The starting design is a nanobody modelled against guanylate kinase from an Acidobacteriota bacterium, with all three CDRs and part of the framework touching the target.

Target sequence: MEKANLFIVTAPSGAGKTTLLKRLLRDIDNLIFSVSYTTRPPRDGERHGRDYFFSTVKEFKELRDRGEFLEWAEVHGNYYATSRSFVMSHIKKGIDVVLDIDVAGAEQVRQKMKDALSIFIVPPSLEALRERLVNRNKDTTEVIERRLANASSELKMARDFNFILVNDDLDRCYANLKSVFLVSRLKKEQTVRKIQRMIENYS

Starting nanobody: QVQLVESGGGLVQPRGSLRLSCAASGFRFTPPAMSWYRQAPGKEREMVSTIAFIGSRPNYSDSVKGRFTISRDNAKNTVYLHMNSLKPEDTAVYYCNAVLRFLDPWGQGTQVTVSS

Co-folded model of the target and the binder:
């Protein structure tokens, strides 16, 4: 009936995005996750169609050249993309779609779809993120400093997002995330179409 | 309530054919992918074929390439598996899966038996 929302969720590594999205997709209806395409080989435990659509570079470029992607990017030698037709077909049916993409992909989507709603999830501080990375005791100091530099760069881009959510408490951050999705369904633009039929019946 | 219902299984002679179907209901969306898996007695469940919503070729396990064809009807939320040149090794319970990130619904399965 009414056109639904496209949501973009972006977060630096370690900010808890996967846990929050998993909970959201189980908890609210009328929302679907858009599975990304990649040329990266699958890692242990990843399934084609669930985690990514794994493709060759040749297949990826053919799809890109045919206009099948809403956004695409090269990241560390691998391509990533979002299916335009998947997103648009669900939005037209009145089904919200959520994208889990990086800041570069988010920028492309915002340029093409002005009504997209972008959400950036951050740790409470870079120091808190450092503490989480150090406490894992899995990486060298050099690797940790690179991850923090990447996160700092991504955080500079957060200013361009419609919503910024701080994940200092998982339950509280989740409540805020859920609220963004649910309140966005009540926006005036989407509500006016529902009311228009009521108005026409009274005329 | 999401439901997946498989049909089309049965007993078939070697080199015979079967057409499985799986209808998905209980949700309004079209899954990003739909899959067939199978499980023979005493073995782990294995992927047979996966087909995306649009824009990529279907994926097949090596054991079924050239013999099985997957297709889908997005308007009906239905996936099909056309199985040709069946072998006794294809005997298994075949399961349908709507491939959803963080949600992973499965059907109850349909038995395919290829007589020796």
């Amino acid at each position: 009936m009414e056109k639904a929302n496209l949501f973009i969720v972006t977060a630096p590594s370690g900010a808890g995005k996967t846990t929050l999205l998993k909970r959201l997709l189980r908890d609210i209806d009328n929302l679907i996750f858009s599975v990304s395409y990649t040329t990266r080989p699958p890692r242990d435990g990843e399934r084609h169609g669930r985690d990514y659509f794994f493709s060759t570079v040749k297949e990826f470029k053919e799809l890109r050249d045919r206009g099948e992607f809403l956004e695409w990017a090269e990241v560390h030698g691998n391509y990533y993309a979002t299916s335009r037709s998947f997103v648009m077909s669900h939005i037209k049916k009145g089904i919200d779609v959520v994208l889990d993409i990086d800041v570069a992909g988010a920028e492309q989507v915002r340029q093409k779809m002005k009504d997209a709603l972008s959400i950036f999830i951050v740790p409470p501080s870079l120091e808190a993120l450092r503490e989480r990375l150090v406490n894992r005791n899995k990486d060298t100091t050099e690797v940790i400093e690179r991850r923090l530099a990447n996160a700092s760069s991504e955080l500079k881009m957060a200013r361009d997002f419609n919503f910024i959510l701080v994940n200092d408490d998982l339950d509280r951050c989740y409540a805020n995330l859920k609220s963004v999705f649910l309140v966005s369904r009540l926006k005036k633009e989407q509500t006016v179409r529902k009311i228009q039929r009521m108005i026409e019946n009274y005329s | 309530q999401v439901q997946l219902v498989e049909s089309g299984g049965g007993l078939v002679q070697p080199r015979g054919s079967l057409r499985l179907s799986c209808a998905a209901s209980g949700f309004r969306f079209t899954p990003p992918a739909m899959s067939w898996y199978r499980q023979a007695p005493g073995k782990e469940r294995e992927m047979v074929s996966t087909i995306a919503f649009i824009g990529s070729r279907p994926n097949y396990s090596d054991s079924v390439k050239g013999r099985f064809t997957i297709s889908r009807d997005n308007a009906k939320n239905t996936v099909y598996l056309h199985m040709n040149s069946l072998k006794p090794e294809d005997t298994a319970v075949y399961y349908c899966n709507a491939v959803l990130r963080f949600l992973d619904p499965w059907g109850q399965g349909t038995q395919v038996t290829v007589s020796s």

Residues are numbered sequentially along each chain, not by an antibody scheme. CDR1 lies across target I32, V35, F86 and H90, while CDR2 reaches target Y37 and H48. CDR3 rests its F102 on the target helix spanning T18 to R26, and binder Y37, N97 and D104 converge on target R47. All structures and outcomes here are computed predictions, with no affinity measurements behind them.

## Mutant 1: R57T

R57T in CDR2 ranks about level with the start, which remains the running best. The arginine lies against target E59, whereas threonine cannot be placed reliably, so that contact seems to add little.

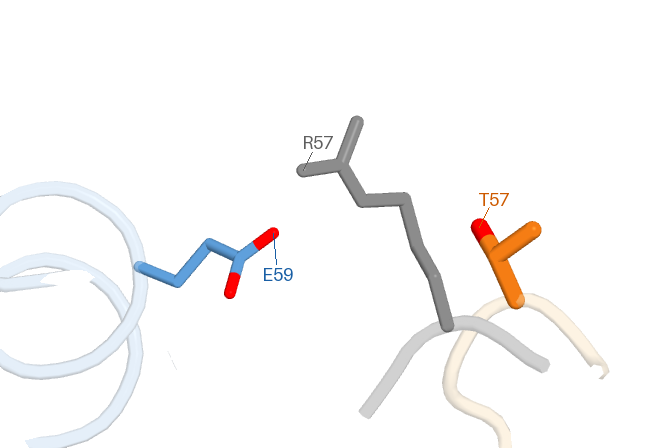
R57T near target E59, with the old side chain gray, the new one orange and the target blue. The close-ups each come from a single predicted structure, whose polar contacts are dashed; only those that persist from model to model count as bonds in the text.

## Mutant 2: F29G

F29G in CDR1 ranks higher and becomes the running best. Phenylalanine leans on target I32 and H90, while glycine only grazes H90 and I95. Reduced contact does not explain the gain; perhaps glycine lets the loop settle more comfortably.

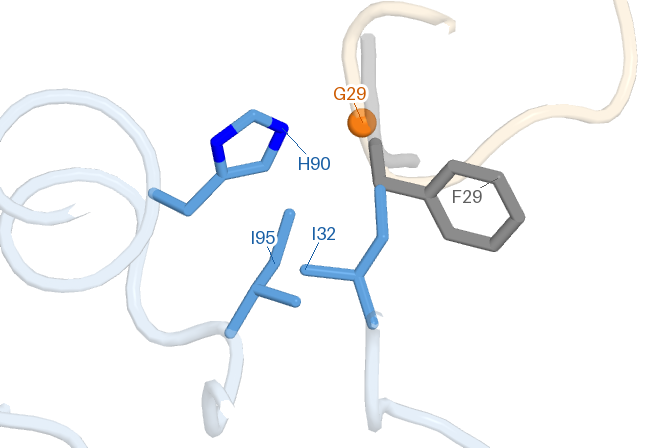
F29G beside target I32, H90 and I95.

## Mutant 3: F102W

With F102W in CDR3, the ranking hardly moves, and phenylalanine stays. Both rings cover target L21, K22 and L25, so the larger indole apparently finds nothing extra on this helix.

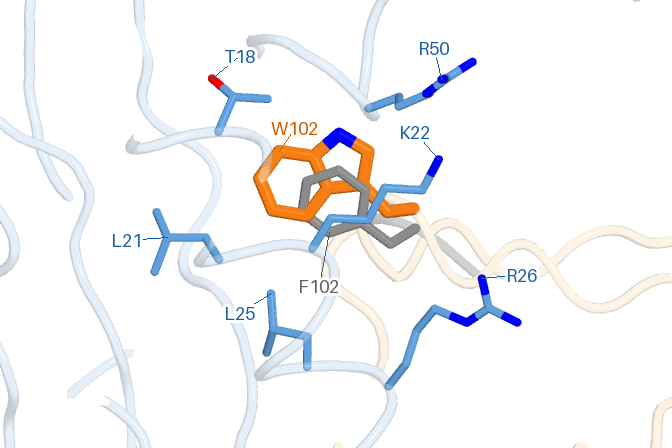
F102W with target T18, L21, K22, L25 and R26.

## Mutant 4: G55I and R57T

Pairing G55I with R57T in CDR2 ranks about the same, and neither is kept. Isoleucine skims target R66, where glycine skims both L63 and R66, and either residue at binder position 57 scarcely reaches target E59. Binder I54 loses its backbone hydrogen bond to target Y37.

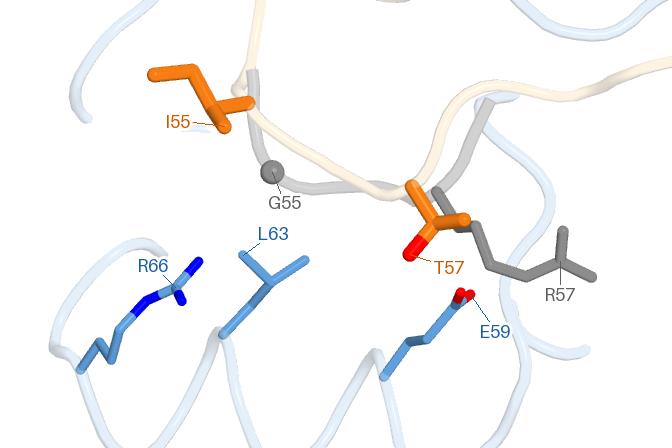
G55I and R57T near target E59, L63 and R66.

## Mutant 5: V99L

V99L in CDR3 ranks higher and is carried forward. Like valine, leucine sits against target G49 and R50, and its longer reach may fit that loop more snugly. Elsewhere, binder R28 gains a hydrogen bond to the target G94 backbone, and binder L103 meets target R26.

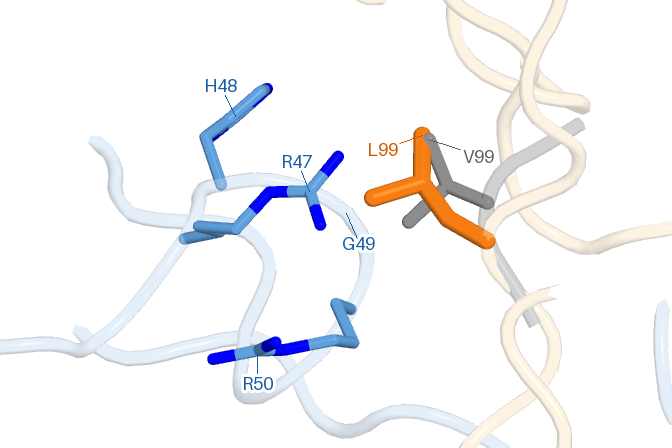
V99L against the target loop from R47 to R50.

## Mutant 6: A33S

A33S in CDR1 ranks far lower and is dropped. Serine touches target G49 as alanine does, but hydrogen bonds from binder R28 to target G94 and binder Y37 to target R47 disappear, and binder L99 leaves target R50. A hydroxyl may be hard to accommodate here without shifting the interface.

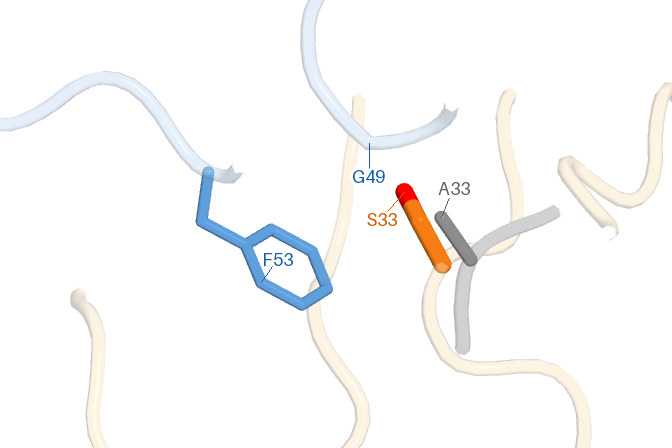
A33S beside target G49 and F53.

## Mutant 7: F27L and L99F

Together, F27L in CDR1 and L99F in CDR3 rank far below the running best, which stands. Binder position 27 lets go of target I32, while the ring at 99 extends its contact to target R47 and H48. Binder R28 loses its bonds to the target backbone at K93 and G94. Either lost CDR1 support or crowding at the loop could be responsible.

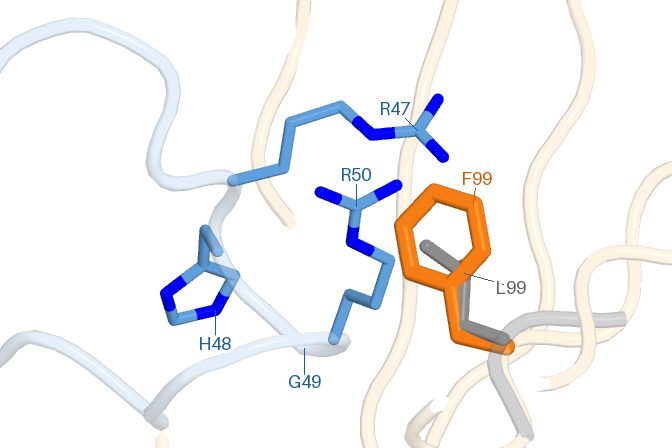
L99F with target R47, H48, G49 and R50.

## Mutant 8: L103F

L103F in CDR3 ranks higher, giving a new running best. Leucine contacts target R26, whereas phenylalanine spans L25 as well. The broader hydrophobic contact plausibly outweighs the lost backbone hydrogen bond from binder F102 to target R26.

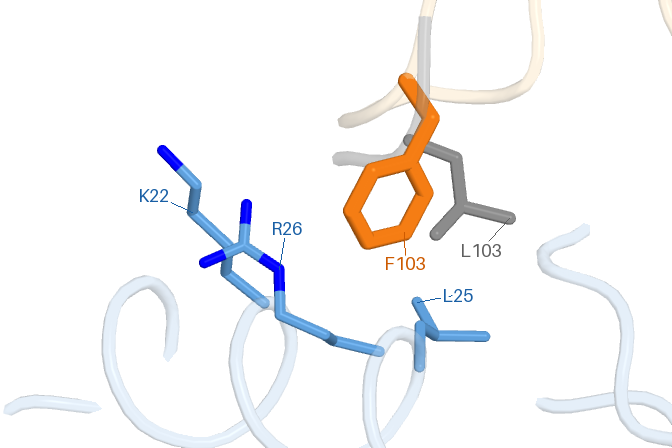
L103F alongside target K22, L25 and R26.

## Mutant 9: L100R

The CDR3 change L100R ranks lower and is set aside. Leucine has no lasting target contact, and arginine merely brushes target G49 and R50. The cost may lie in CDR1, where binder F27 loses target I32 and binder R28 loses target K93 and I95.

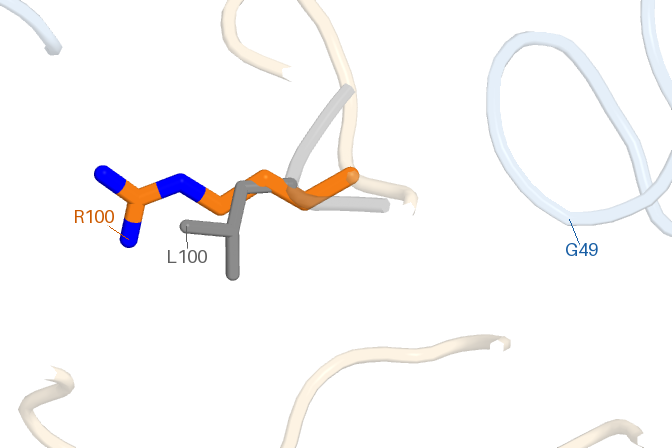
L100R near target G49.

## Mutant 10: R28E and G55L

R28E in CDR1 with G55L in CDR2 ranks lower, so neither is retained. Arginine hydrogen-bonds to target N30 and the K93 backbone; glutamate bonds to the N30 backbone but sits near target D29, where like charges probably repel. Binder position 55 stays peripheral, although neighbouring I54 loses its bond to target Y37. Either change could contribute.

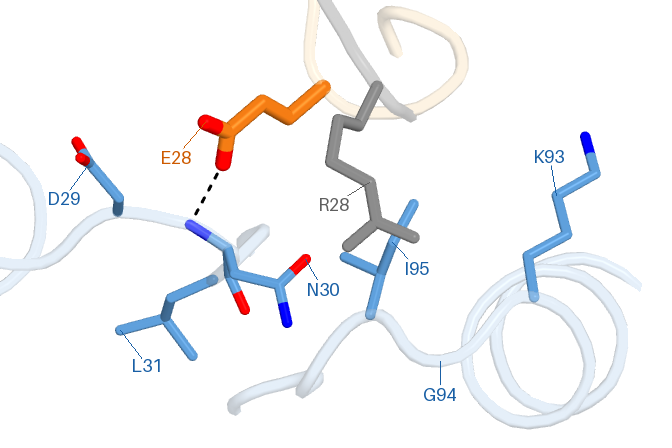
R28E among target D29, N30, K93 and I95.

## Mutant 11: P32N and L100R

Combining P32N in CDR1 with L100R in CDR3 ranks higher, and both enter the running best. Asparagine keeps proline's contacts with target V35 and F86, adds target F53, and hydrogen-bonds to the target backbone at F33 and V35, a job well suited to an amide. Binder R100 only grazes target F33. Since L100R alone ranks lower on the same background, the gain points to P32N.

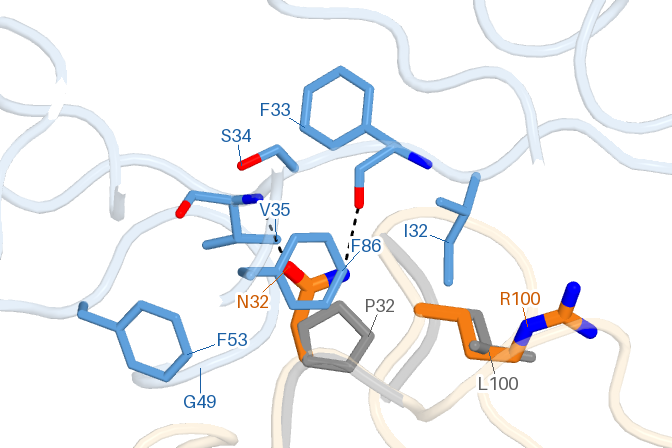
P32N and L100R with target F33, V35, F53 and F86.

## Mutant 12: N32G

N32G ranks far lower, so asparagine stays in CDR1. Glycine gives up the hydrogen bonds to the target backbone and makes only glancing contact with target G49 and F53. This supports reading the asparagine as an anchor.

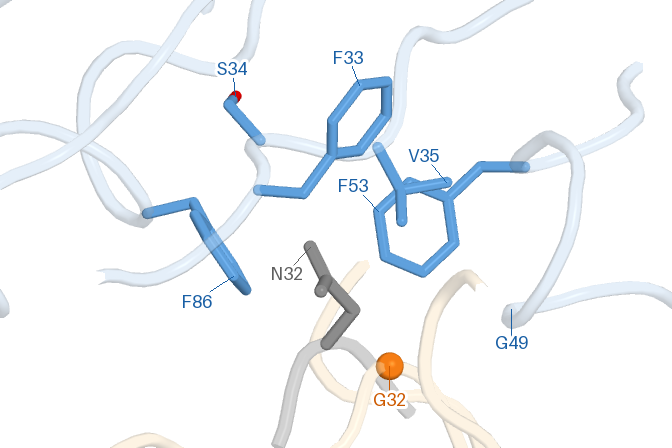
N32G with target F33, V35, G49, F53 and F86.

## Mutant 13: T50L and D104E

T50L in CDR2 plus D104E in CDR3 ranks lower and is discarded. Leucine meets target H48 as threonine does. Glutamate keeps aspartate's salt bridge to target R50 and adds R47, but binder N97 loses its hydrogen bond to that arginine. The new pairing may displace a useful one, though T50L could also be the cause.

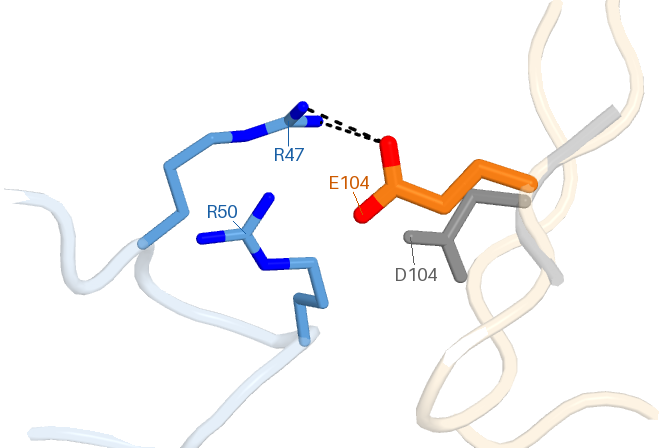
D104E with target R47 and R50.

## Mutant 14: R101D and F102S

The CDR3 pair R101D and F102S ranks lower, leaving the running best unchanged. Aspartate trades arginine's contacts with target F33 and V35, and its salt bridge to D51, for contact with target L25. Serine largely abandons the helix that phenylalanine covers. Both losses look costly, but their effects cannot be separated.

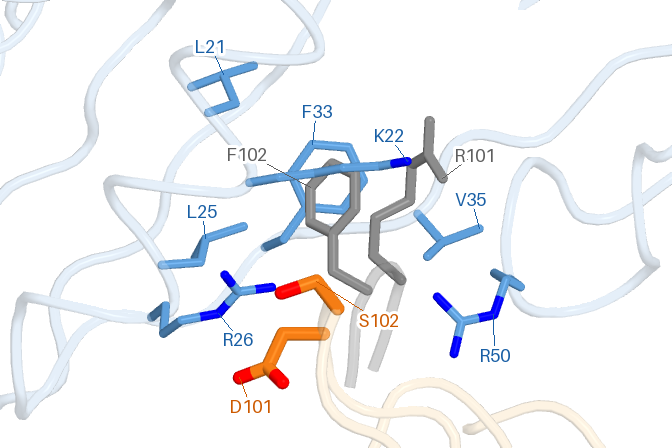
R101D and F102S near target L21, K22, L25, F33 and V35.

## Mutant 15: P31I

P31I in CDR1 ranks lower, and proline is retained. Neither residue offers much contact: proline skims target F86, and isoleucine target I32. Proline may instead shape the loop, since without it binder T30 loses its backbone bond to target H90 and binder N32 leaves target F53.

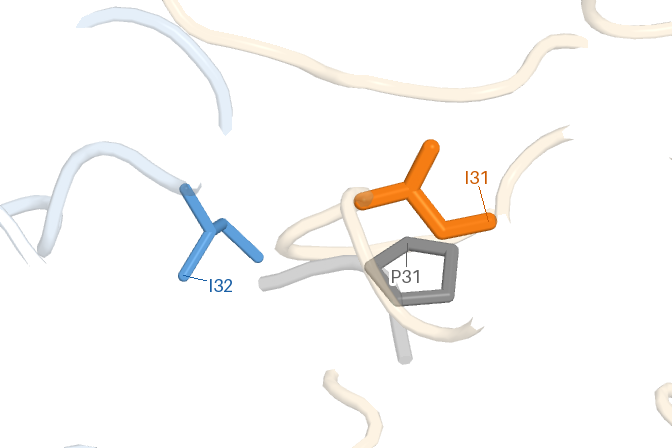
P31I beside target I32.

## Mutant 16: A33V and F103E

With A33V in CDR1 and F103E in CDR3, the mutant ranks far lower and is dropped. Valine meets target H48 instead of G49 and F53, and binder N32 loses its bonds to target F33 and V35. Glutamate forfeits the ring's hold on target L25 and R26. A displaced CDR1 and lost helix contact may both count.

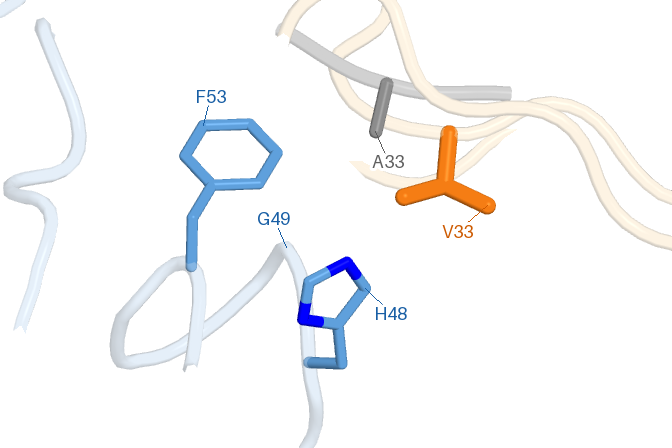
A33V with target H48, G49 and F53.

## Mutant 17: S56K and F102Y

S56K in CDR2 with F102Y in CDR3 ranks lower, and neither is adopted. Lysine loses serine's faint contact with target L63, while tyrosine keeps phenylalanine's helix contacts and adds target F33. These contacts do not explain the drop.

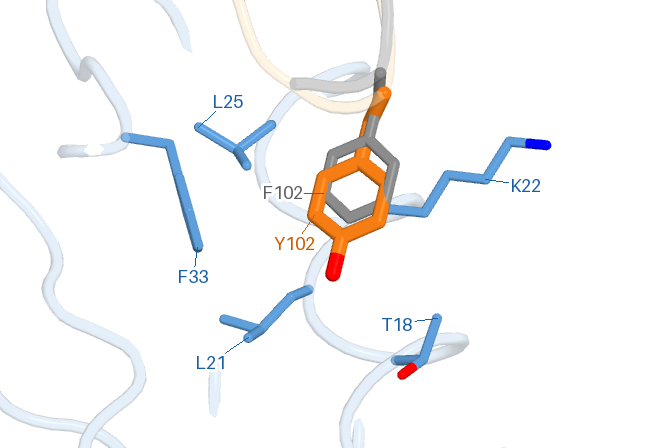
F102Y with target T18, L21, K22, L25 and F33.

## Mutant 18: M34I and I54F

M34I in CDR1 with I54F in CDR2 ranks higher, and both are kept. Neither residue at binder position 34 makes sustained target contact. At 54, phenylalanine exchanges isoleucine's contact with target E68 for the helix face at S85, F86 and S89, and its backbone bonds to target Y37. That aromatic fit is a plausible explanation, though an internal effect of M34I remains possible.

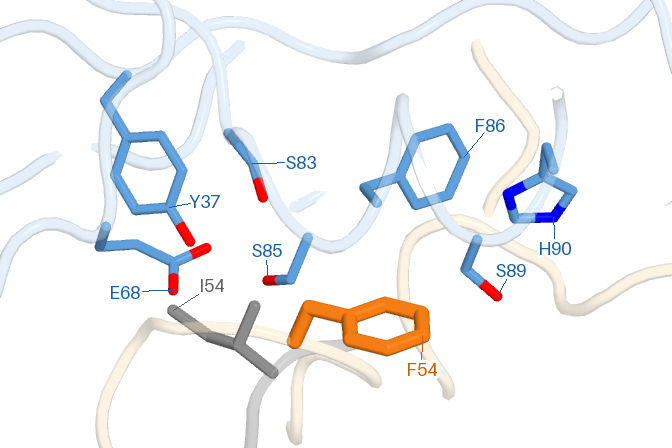
I54F with target Y37, E68, S85, F86 and S89.

## The resulting design

The overall best carries F29G, P32N, M34I, I54F, V99L, L100R and L103F. It ranks far higher than the start, and its interface is predicted with confidence.

Final nanobody: QVQLVESGGGLVQPRGSLRLSCAASGFRGTPNAISWYRQAPGKEREMVSTIAFFGSRPNYSDSVKGRFTISRDNAKNTVYLHMNSLKPEDTAVYYCNALRRFFDPWGQGTQVTVSS

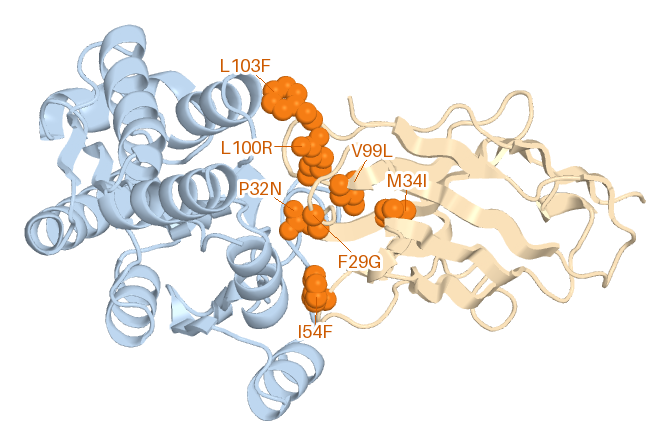
The whole final complex, with the target pale blue, the binder pale orange and side chains that differ from the start as orange spheres.

In CDR1, the predictions favor asparagine at 32 to hydrogen-bond with the target backbone, beside a small, nonpolar alanine at 33. They also favor glycine at 29, proline at 31, and keeping R28 facing target N30 and K93. In CDR2, phenylalanine at 54 against the target F86 helix is favored, at least alongside M34I.

In CDR3, they favor leucine at 99 against target G49 and R50, and aromatic side chains at 102 and 103 along the target helix around L25. Polar partners complete the interface: binder R101 pairs with target D51, binder Y37 and N97 bond to target R47, and binder D104 lies against target R50.

The clearest binder changes to avoid are glycine at 32, serine at 33 and isoleucine at 31. Acidic residues at 28, 101 or 103, valine at 33, phenylalanine at 99 and serine at 102 also look unfavorable, although that evidence comes only from paired changes.